The target is a helix-turn-helix protein from Acidaminococcaceae, possibly one domain of a longer chain.

Target sequence: MDILEKECRRIGLNIMFRRKELQMTQETLASLSGVSRSRISDIERGREVFKISSLMLIAEALQIDYRELLK

The site lies mainly along the target's first helix, where lysines and arginines surround a hydrophobic patch. A 92-residue minibinder faces it with two helices and nearby loops.

Starting binder: SSERVRLTVRARGDRVILRSTVGGRERELVLSRDPNAPSGDLFLDLEFFLEEPGPADDAFERANDALFRNVSDPDDLRRAREFFLSIIDAVQ

Here is the predicted structure of the unmutated complex.
């Protein structure tokens, strides 16, 4: 896997982990973040090079600093 | 070439054990089981390739679900997250 793929998978896994920690569905995350459920699914699967604005909206809905999703 | 990942989650007694094998390298993390977790043993044994996003995501989701059903300590959950992330880092 190249570095972009690895980073997208890392961020996607961090989003999935935090969402499950909060016992939140992808549908609820979509509603709270304003990012479509299909886009959230793609981001969690590491399939999408996402905009930083989408990540920030998701992080806000997950009650976490977006930089924590980059670790 | 694709690297096969094996990821296991075992809940037995008062322990939860995460194990992974990537490229012949094995890692293990032992966690404390939530005493309020559903009773009974759990053994989840997953094999997948990271290059196959669907199967890999399904595997991580099942592993995370098993984790959150059995582990509640925040430090253990942070260690488990780092353990799962290390699988991505281990693949060449």

All structures here are computed, so every effect on binding is a prediction rather than a measurement. Mutations are always in the binder, and the start serves as the first running best.

## Mutant 1

Binder Asp65 forms a salt bridge with target Lys20, while Leu85 packs against target Arg10, Leu13 and Asn14. How do D65E and L85D affect the thermodynamic favourability of binding?

Prediction: It goes down, and no reliable complex emerges. Placing a charge against Leu13 may be costly.

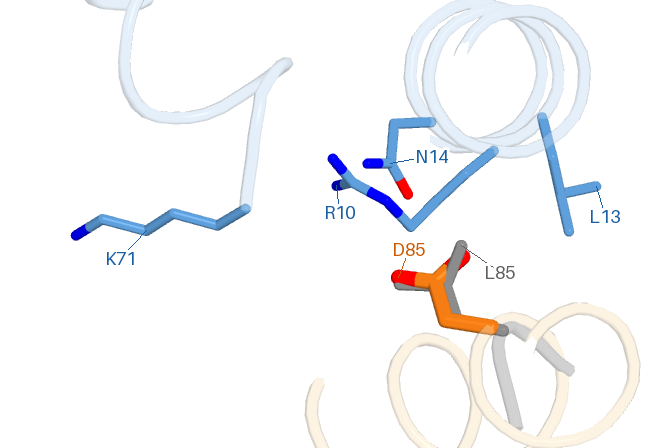
L85D near target Arg10, Leu13 and Asn14, with the old side chain gray, the new one orange and target residues blue. Throughout, dashed lines are the polar contacts of just the one model drawn; some don't hold up in repeat predictions, and the text doesn't count them.

## Mutant 2

Binder Arg81 hydrogen-bonds to target Asn14 and lies against Phe17; Val91 hydrogen-bonds to target Lys6 through backbone. Would the R81L, V91S mutant bind less well than the running best?

Prediction: Yes, far less well, with its placement uncertain. Leucine cannot supply arginine's hydrogen bond, which may contribute.

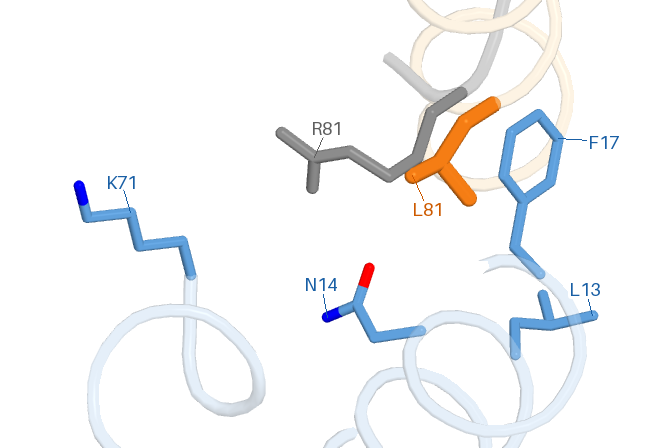
R81L near target Asn14 and Phe17.

## Mutant 3

Binder Phe60 rests on target Leu13, while Arg81 and Phe84 meet target Phe17. Gain, loss or no change from F60L, R81Y and F84L?

Prediction: A large loss, without a dependable binding mode. Smaller leucines may leave the hydrophobic patch poorly covered.

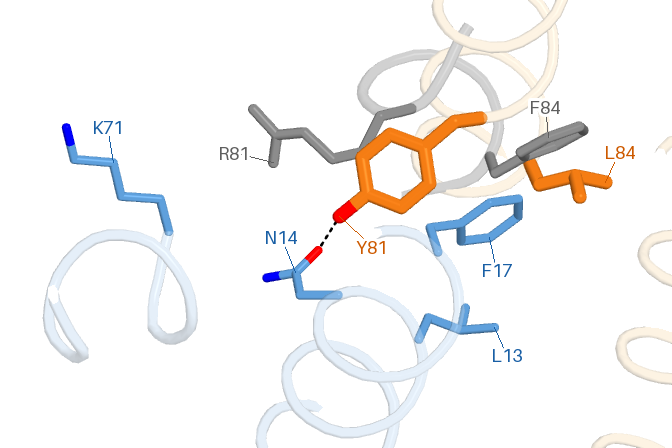
R81Y and F84L near target Leu13, Asn14 and Phe17.

## Mutant 4

Binder Ala56 grazes target Arg9, Asp57 pairs with Arg45, and Val91 meets Lys6. What do A56V, D57S and V91F do to the favourability of binding?

Prediction: It falls sharply, leaving no trustworthy arrangement. The bulkier valine and phenylalanine could crowd the interface.

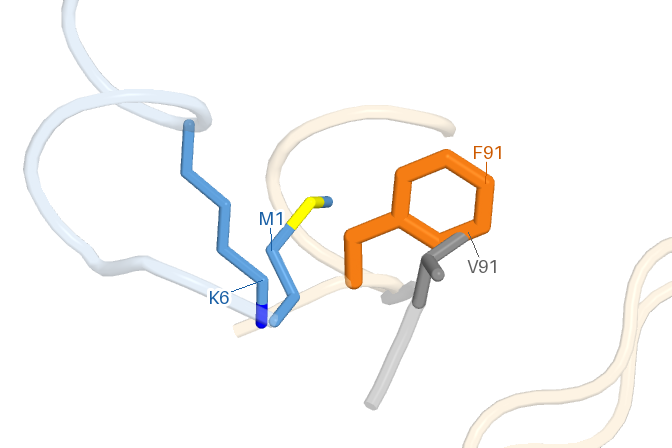
V91F near target Met1 and Lys6.

## Mutant 5

Binder Asp65 and Asp89 form salt bridges with target Lys20 and Arg10, respectively. Would D65Q with D89Q weaken binding?

Prediction: Yes, greatly, and the docking is uncertain. Neutralizing both acids plausibly reduces attraction to this positive surface.

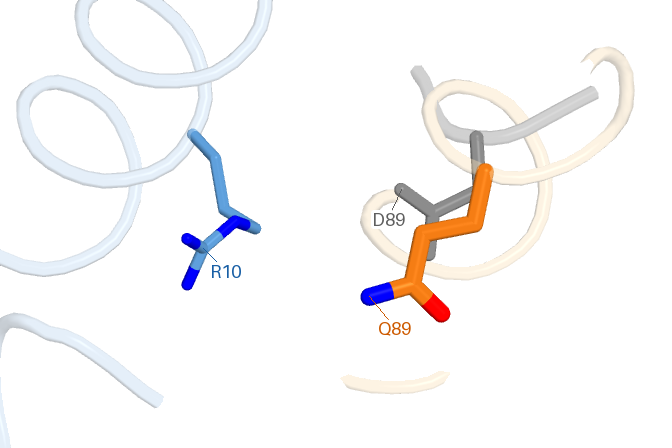
D89Q near target Arg10.

## Mutant 6

Binder Glu51, in a loop, touches target Met1, and Asp57 pairs with target Arg45. Gain, loss or no change from E51Y and D57R?

Prediction: A loss, with no convincing complex. The target's nearby arginines may repel the new one.

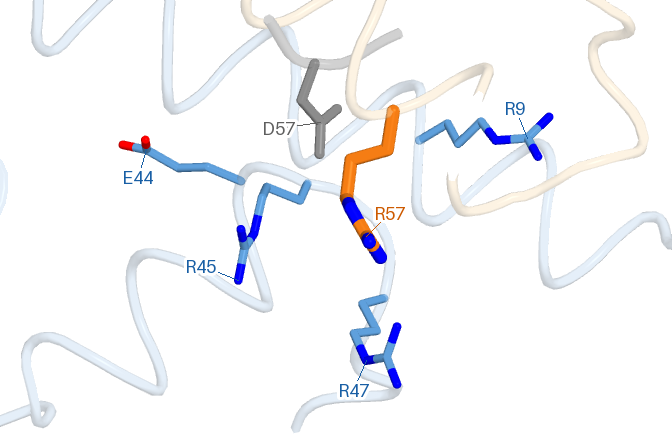
D57R near target Arg9, Glu44, Arg45 and Arg47.

## Mutant 7

Binder Glu61 packs against target Met16 and Lys20, forming a salt bridge with the latter; Leu85 covers target Leu13. How does binding respond to E61G and L85K?

Prediction: It becomes much less favourable, and the binder's position is unresolved. Glycine may loosen the helix, while lysine brings positive charge beside target Arg10.

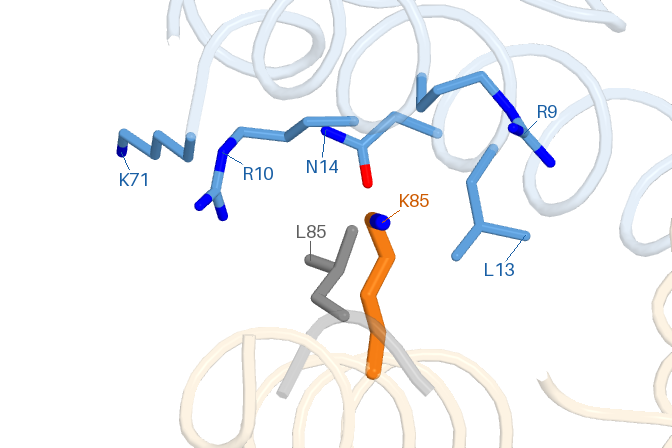
L85K, overlaid on the earlier design's pose, near target Arg10, Leu13 and Asn14.

## Mutant 8

Binder Leu50 touches target Met1 and makes a backbone hydrogen bond with Arg9. Glu61 and Asp89 pair with target Lys20 and Arg10. Would the L50F, E61Q, D89N mutant bind less well?

Prediction: No, about as well, and the running best stays. Phe50 packs against Met1 and Arg9, Gln61 only brushes Met16 and Arg45, and Asn89 makes a backbone hydrogen bond with Lys6. New contacts, including a salt bridge from binder Asp57 to target Arg47, may offset the lost ones.

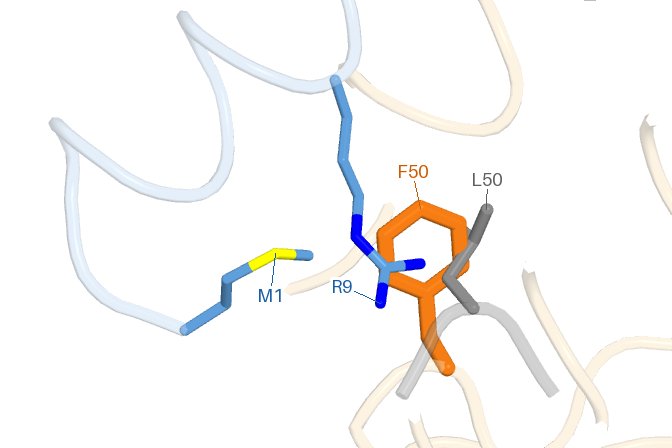
L50F near target Met1 and Arg9.

## Mutant 9

Binder Phe68 lies against target Phe17, Lys20 and Glu21, and Arg81 bonds to target Asn14. Gain, loss or no change from F68Y and R81N?

Prediction: A loss, with no reliable placement. Asparagine may be too short to replace arginine.

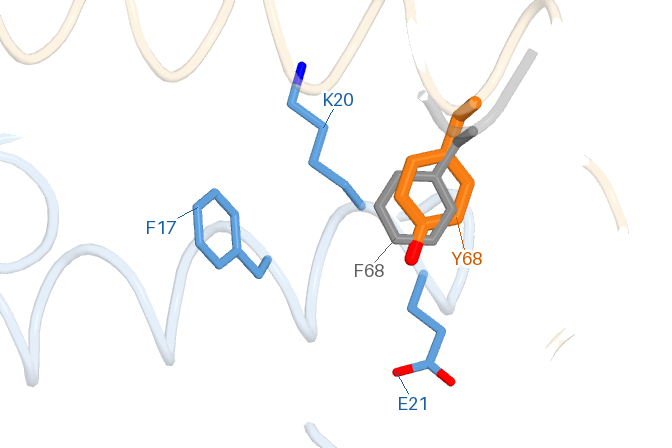
F68Y near target Phe17, Lys20 and Glu21.

## Mutant 10

Binder Phe60 touches target Leu13, while Phe68 and Phe84 flank target Phe17. How do F60L, F68Y and F84R affect the favourability of binding?

Prediction: It drops steeply, and no credible complex forms. Arginine probably suits the hydrophobic patch poorly.

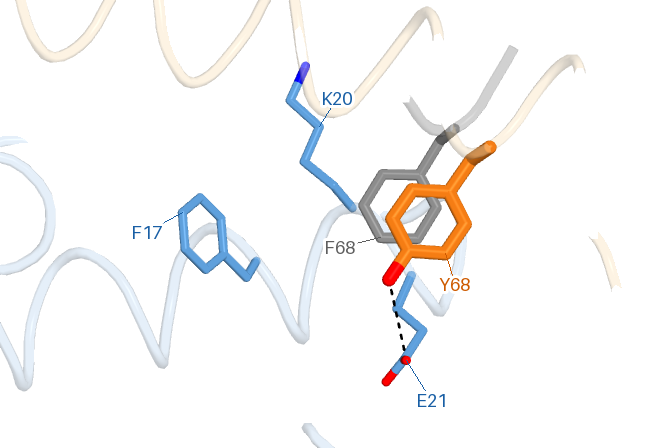
F68Y beside target Phe17, Lys20 and Glu21.

## Mutant 11

Binder Ile88 packs against target Lys6, Arg9 and Leu13; Asp89 pairs with Arg10, and Val91 meets Lys6. Would I88L, D89F and V91L weaken binding?

Prediction: Yes, greatly, leaving the orientation in doubt. The new shapes may fit poorly, though no single mutation can be blamed.

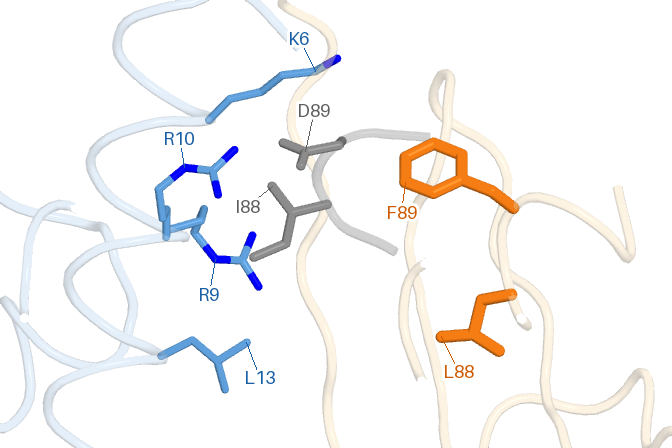
I88L and D89F, overlaid on the earlier design's pose, near target Lys6, Arg9, Arg10 and Leu13.

## Mutant 12

Binder Asp57 pairs with target Arg45, and Arg81 contacts target Asn14 and Phe17. Gain, loss or no change from D57R and R81S?

Prediction: A large loss, without dependable docking. Repulsion at 57 may compound the loss of reach at 81.

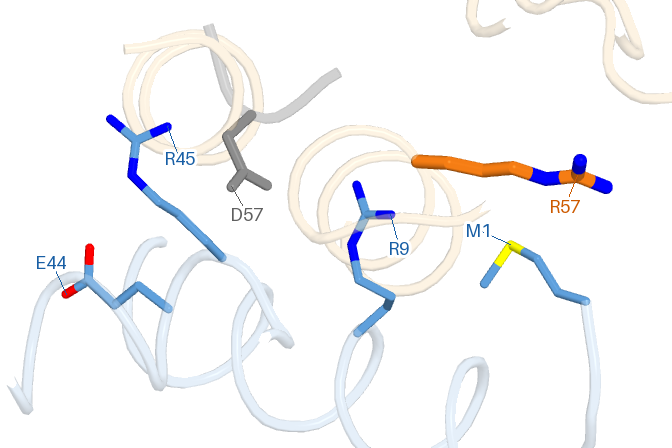
D57R, overlaid on the earlier design's pose, near target Arg9, Glu44 and Arg45.

## Mutant 13

Binder Gly54 skims target Arg45, Phe84 meets Phe17, and Leu85 covers Leu13. What happens to binding with G54Q, F84V and L85S?

Prediction: It becomes far less favourable, with no settled arrangement. Shrinking two neighbouring hydrophobic side chains probably leaves a gap.

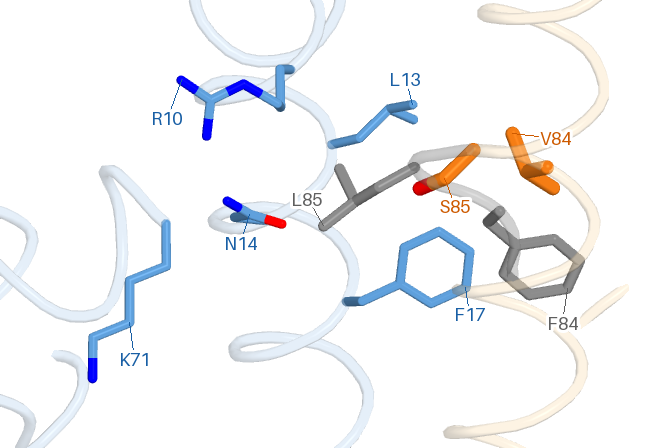
L85S and F84V near target Leu13, Asn14 and Phe17.

## Mutant 14

Binder Asn64 lightly touches target Leu13, Met16, Phe17 and Lys20; Phe68 packs against Phe17, Lys20 and Glu21. Would the N64Q, F68A mutant bind less well?

Prediction: No, about as well, so the running best is retained. Ala68 makes no lasting contact, but Gln64 packs against Phe17 and Lys20, and binder Arg81 gains a salt bridge with target Glu21. These may compensate for the missing ring.

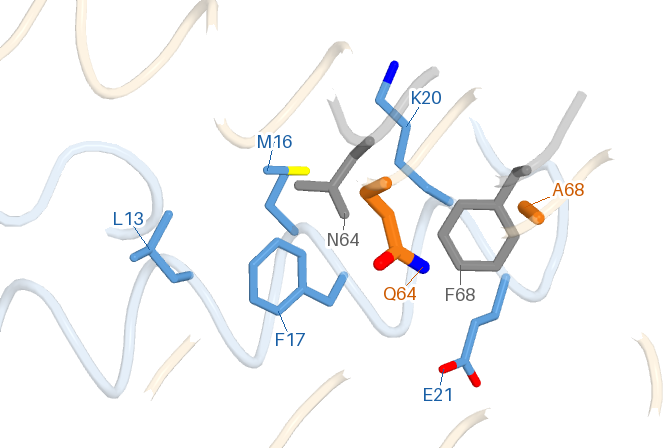
N64Q and F68A near target Met16, Phe17, Lys20 and Glu21.

## Mutant 15

Binder Asp57 forms a salt bridge with target Arg45, and Val91 has its backbone bond with target Lys6. Gain, loss or no change from D57P and V91E?

Prediction: A large gain, making this the running best. Pro57 packs against Arg9 and Arg45, while Glu91 has no persistent contact. Binder Asp58 takes over the Arg45 salt bridge, and Asn64 settles against target Lys20. Proline may steady the helix's beginning, but its effect is not isolated.

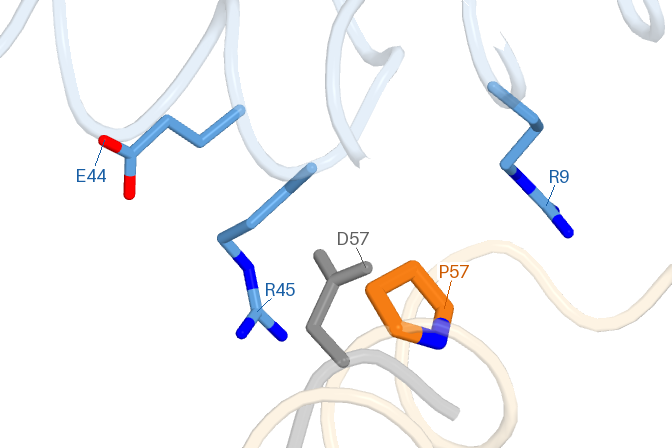
D57P near target Arg9, Glu44 and Arg45.

## Mutant 16

Binder Asn64 now packs against target Met16 and Lys20, Phe68 meets Phe17, Lys20 and Glu21, and Glu91 lacks a steady partner. How do N64V, F68H and E91V affect the favourability of binding?

Prediction: It goes up, and this mutant becomes the running best. Val64 packs against Met16 and Phe17, His68 keeps the old ring's partners, and Val91 restores the backbone bond with target Lys6. Valine at 64 plausibly suits its hydrophobic neighbours better than asparagine.

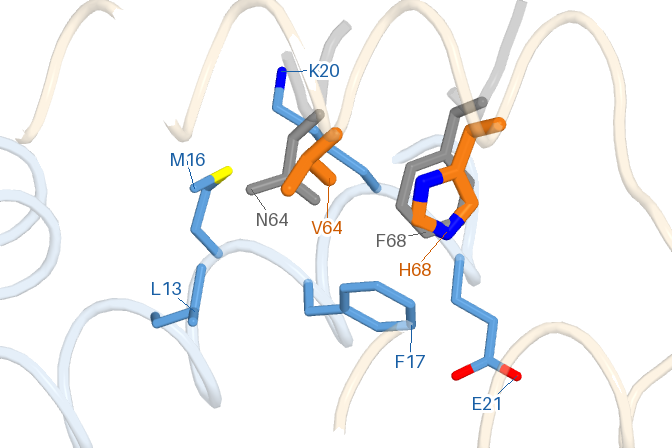
N64V and F68H near target Met16, Phe17, Lys20 and Glu21.

## Mutant 17

Binder Asp58 pairs with target Arg45, Arg81 contacts Asn14 and Phe17, and Gln92 grazes Met1 and Lys6. Would D58L, R81I and Q92Y weaken binding?

Prediction: Yes, greatly, with no trustworthy complex. Leucine and isoleucine cannot make the salt bridge and hydrogen bond, a likely cost.

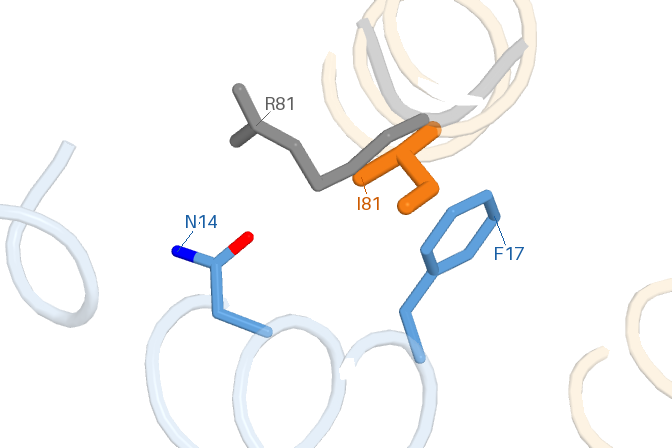
R81I, overlaid on the earlier design's pose, near target Asn14 and Phe17.

## Mutant 18

Binder Glu51 touches target Met1, and Val64 packs against target Met16 and Phe17. Gain, loss or no change from E51D and V64A?

Prediction: A loss. Both new residues keep those partners, and Ala64 also touches Lys20, but binder Arg81 loses its hydrogen bond to target Asn14. Alanine may fill the space less well, shifting the interface.

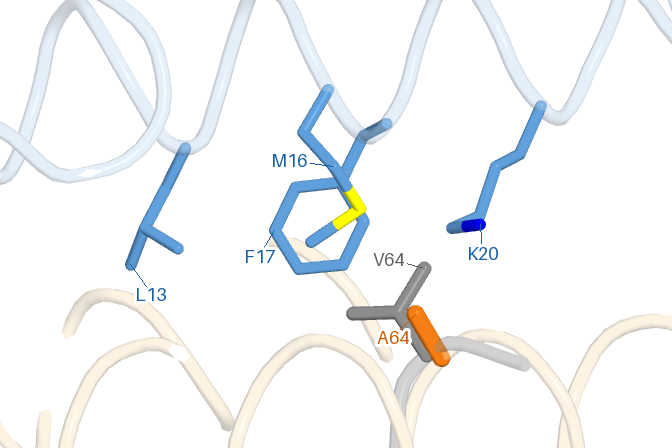
V64A near target Leu13, Met16, Phe17 and Lys20.

## Mutant 19

Binder Pro57 rests against target Arg9 and Arg45, and His68 against Phe17, Lys20 and Glu21. How do P57Q and H68F affect the favourability of binding?

Prediction: It goes up, giving a new running best. Gln57 hydrogen-bonds to the backbone of target Glu44 and packs against Glu44 and Arg45. Phe68 keeps histidine's partners, and binder Glu61 gains a salt bridge with target Arg19. The added polar bonds and the more hydrophobic ring may both help.

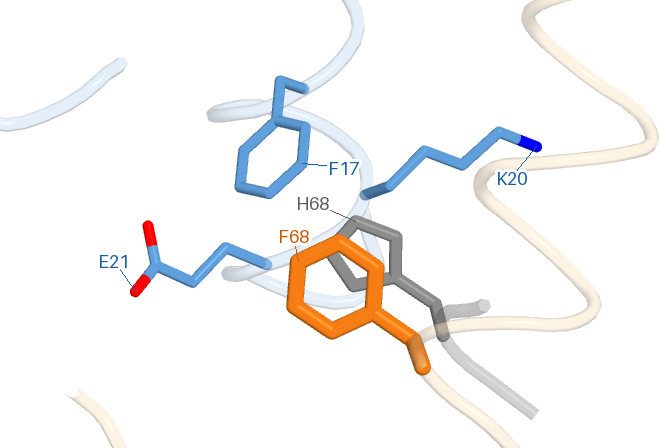
H68F near target Phe17, Lys20 and Glu21.

## What the target wants

Mutant 19 is the best overall, with a confidently modelled interface and far better predicted binding than the start. Positions 68 and 91 have returned to their original residues, leaving only D57Q and N64V.

Final binder: SSERVRLTVRARGDRVILRSTVGGRERELVLSRDPNAPSGDLFLDLEFFLEEPGPAQDAFERAVDALFRNVSDPDDLRRAREFFLSIIDAVQ

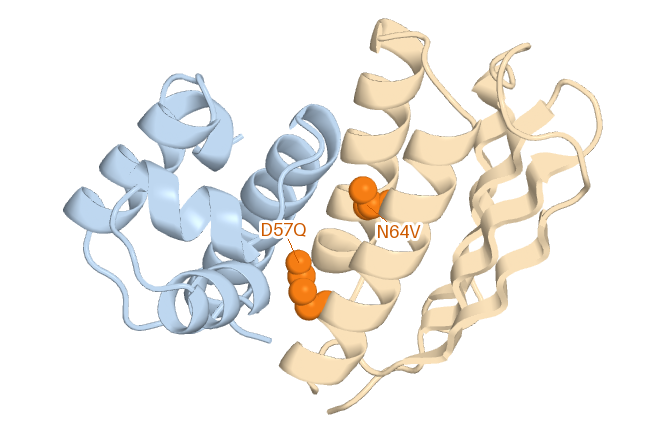
The final complex, with the target pale blue, the binder pale orange and side chains that differ from the start as orange spheres.

The predictions favour hydrophobic cover for target Leu13, Met16 and Phe17, supplied by binder Phe60, Val64, Leu67, Phe68, Phe84, Leu85 and Ile88. The ring at 68 appears negotiable, since alanine is tolerated alongside Gln64.

Around this patch, they favour acids facing positive target residues: Asp58 at Arg45, Glu61 at Arg19 and Lys20, Asp65 at Lys20, and Asp89 at Arg10. Not every bridge is essential, as the acids at 61 and 89 can become amides alongside L50F. Position 57 does well uncharged, as proline or glutamine, with Asp58 serving Arg45. Binder Arg81 seems worth keeping for its reach to target Asn14 and Phe17.

The predictions argue against arginine at 57, polar or charged residues at 85, and replacing Phe60, Asp65, Arg81 or Phe84. Each warning is an inference, because these mutations always come with others.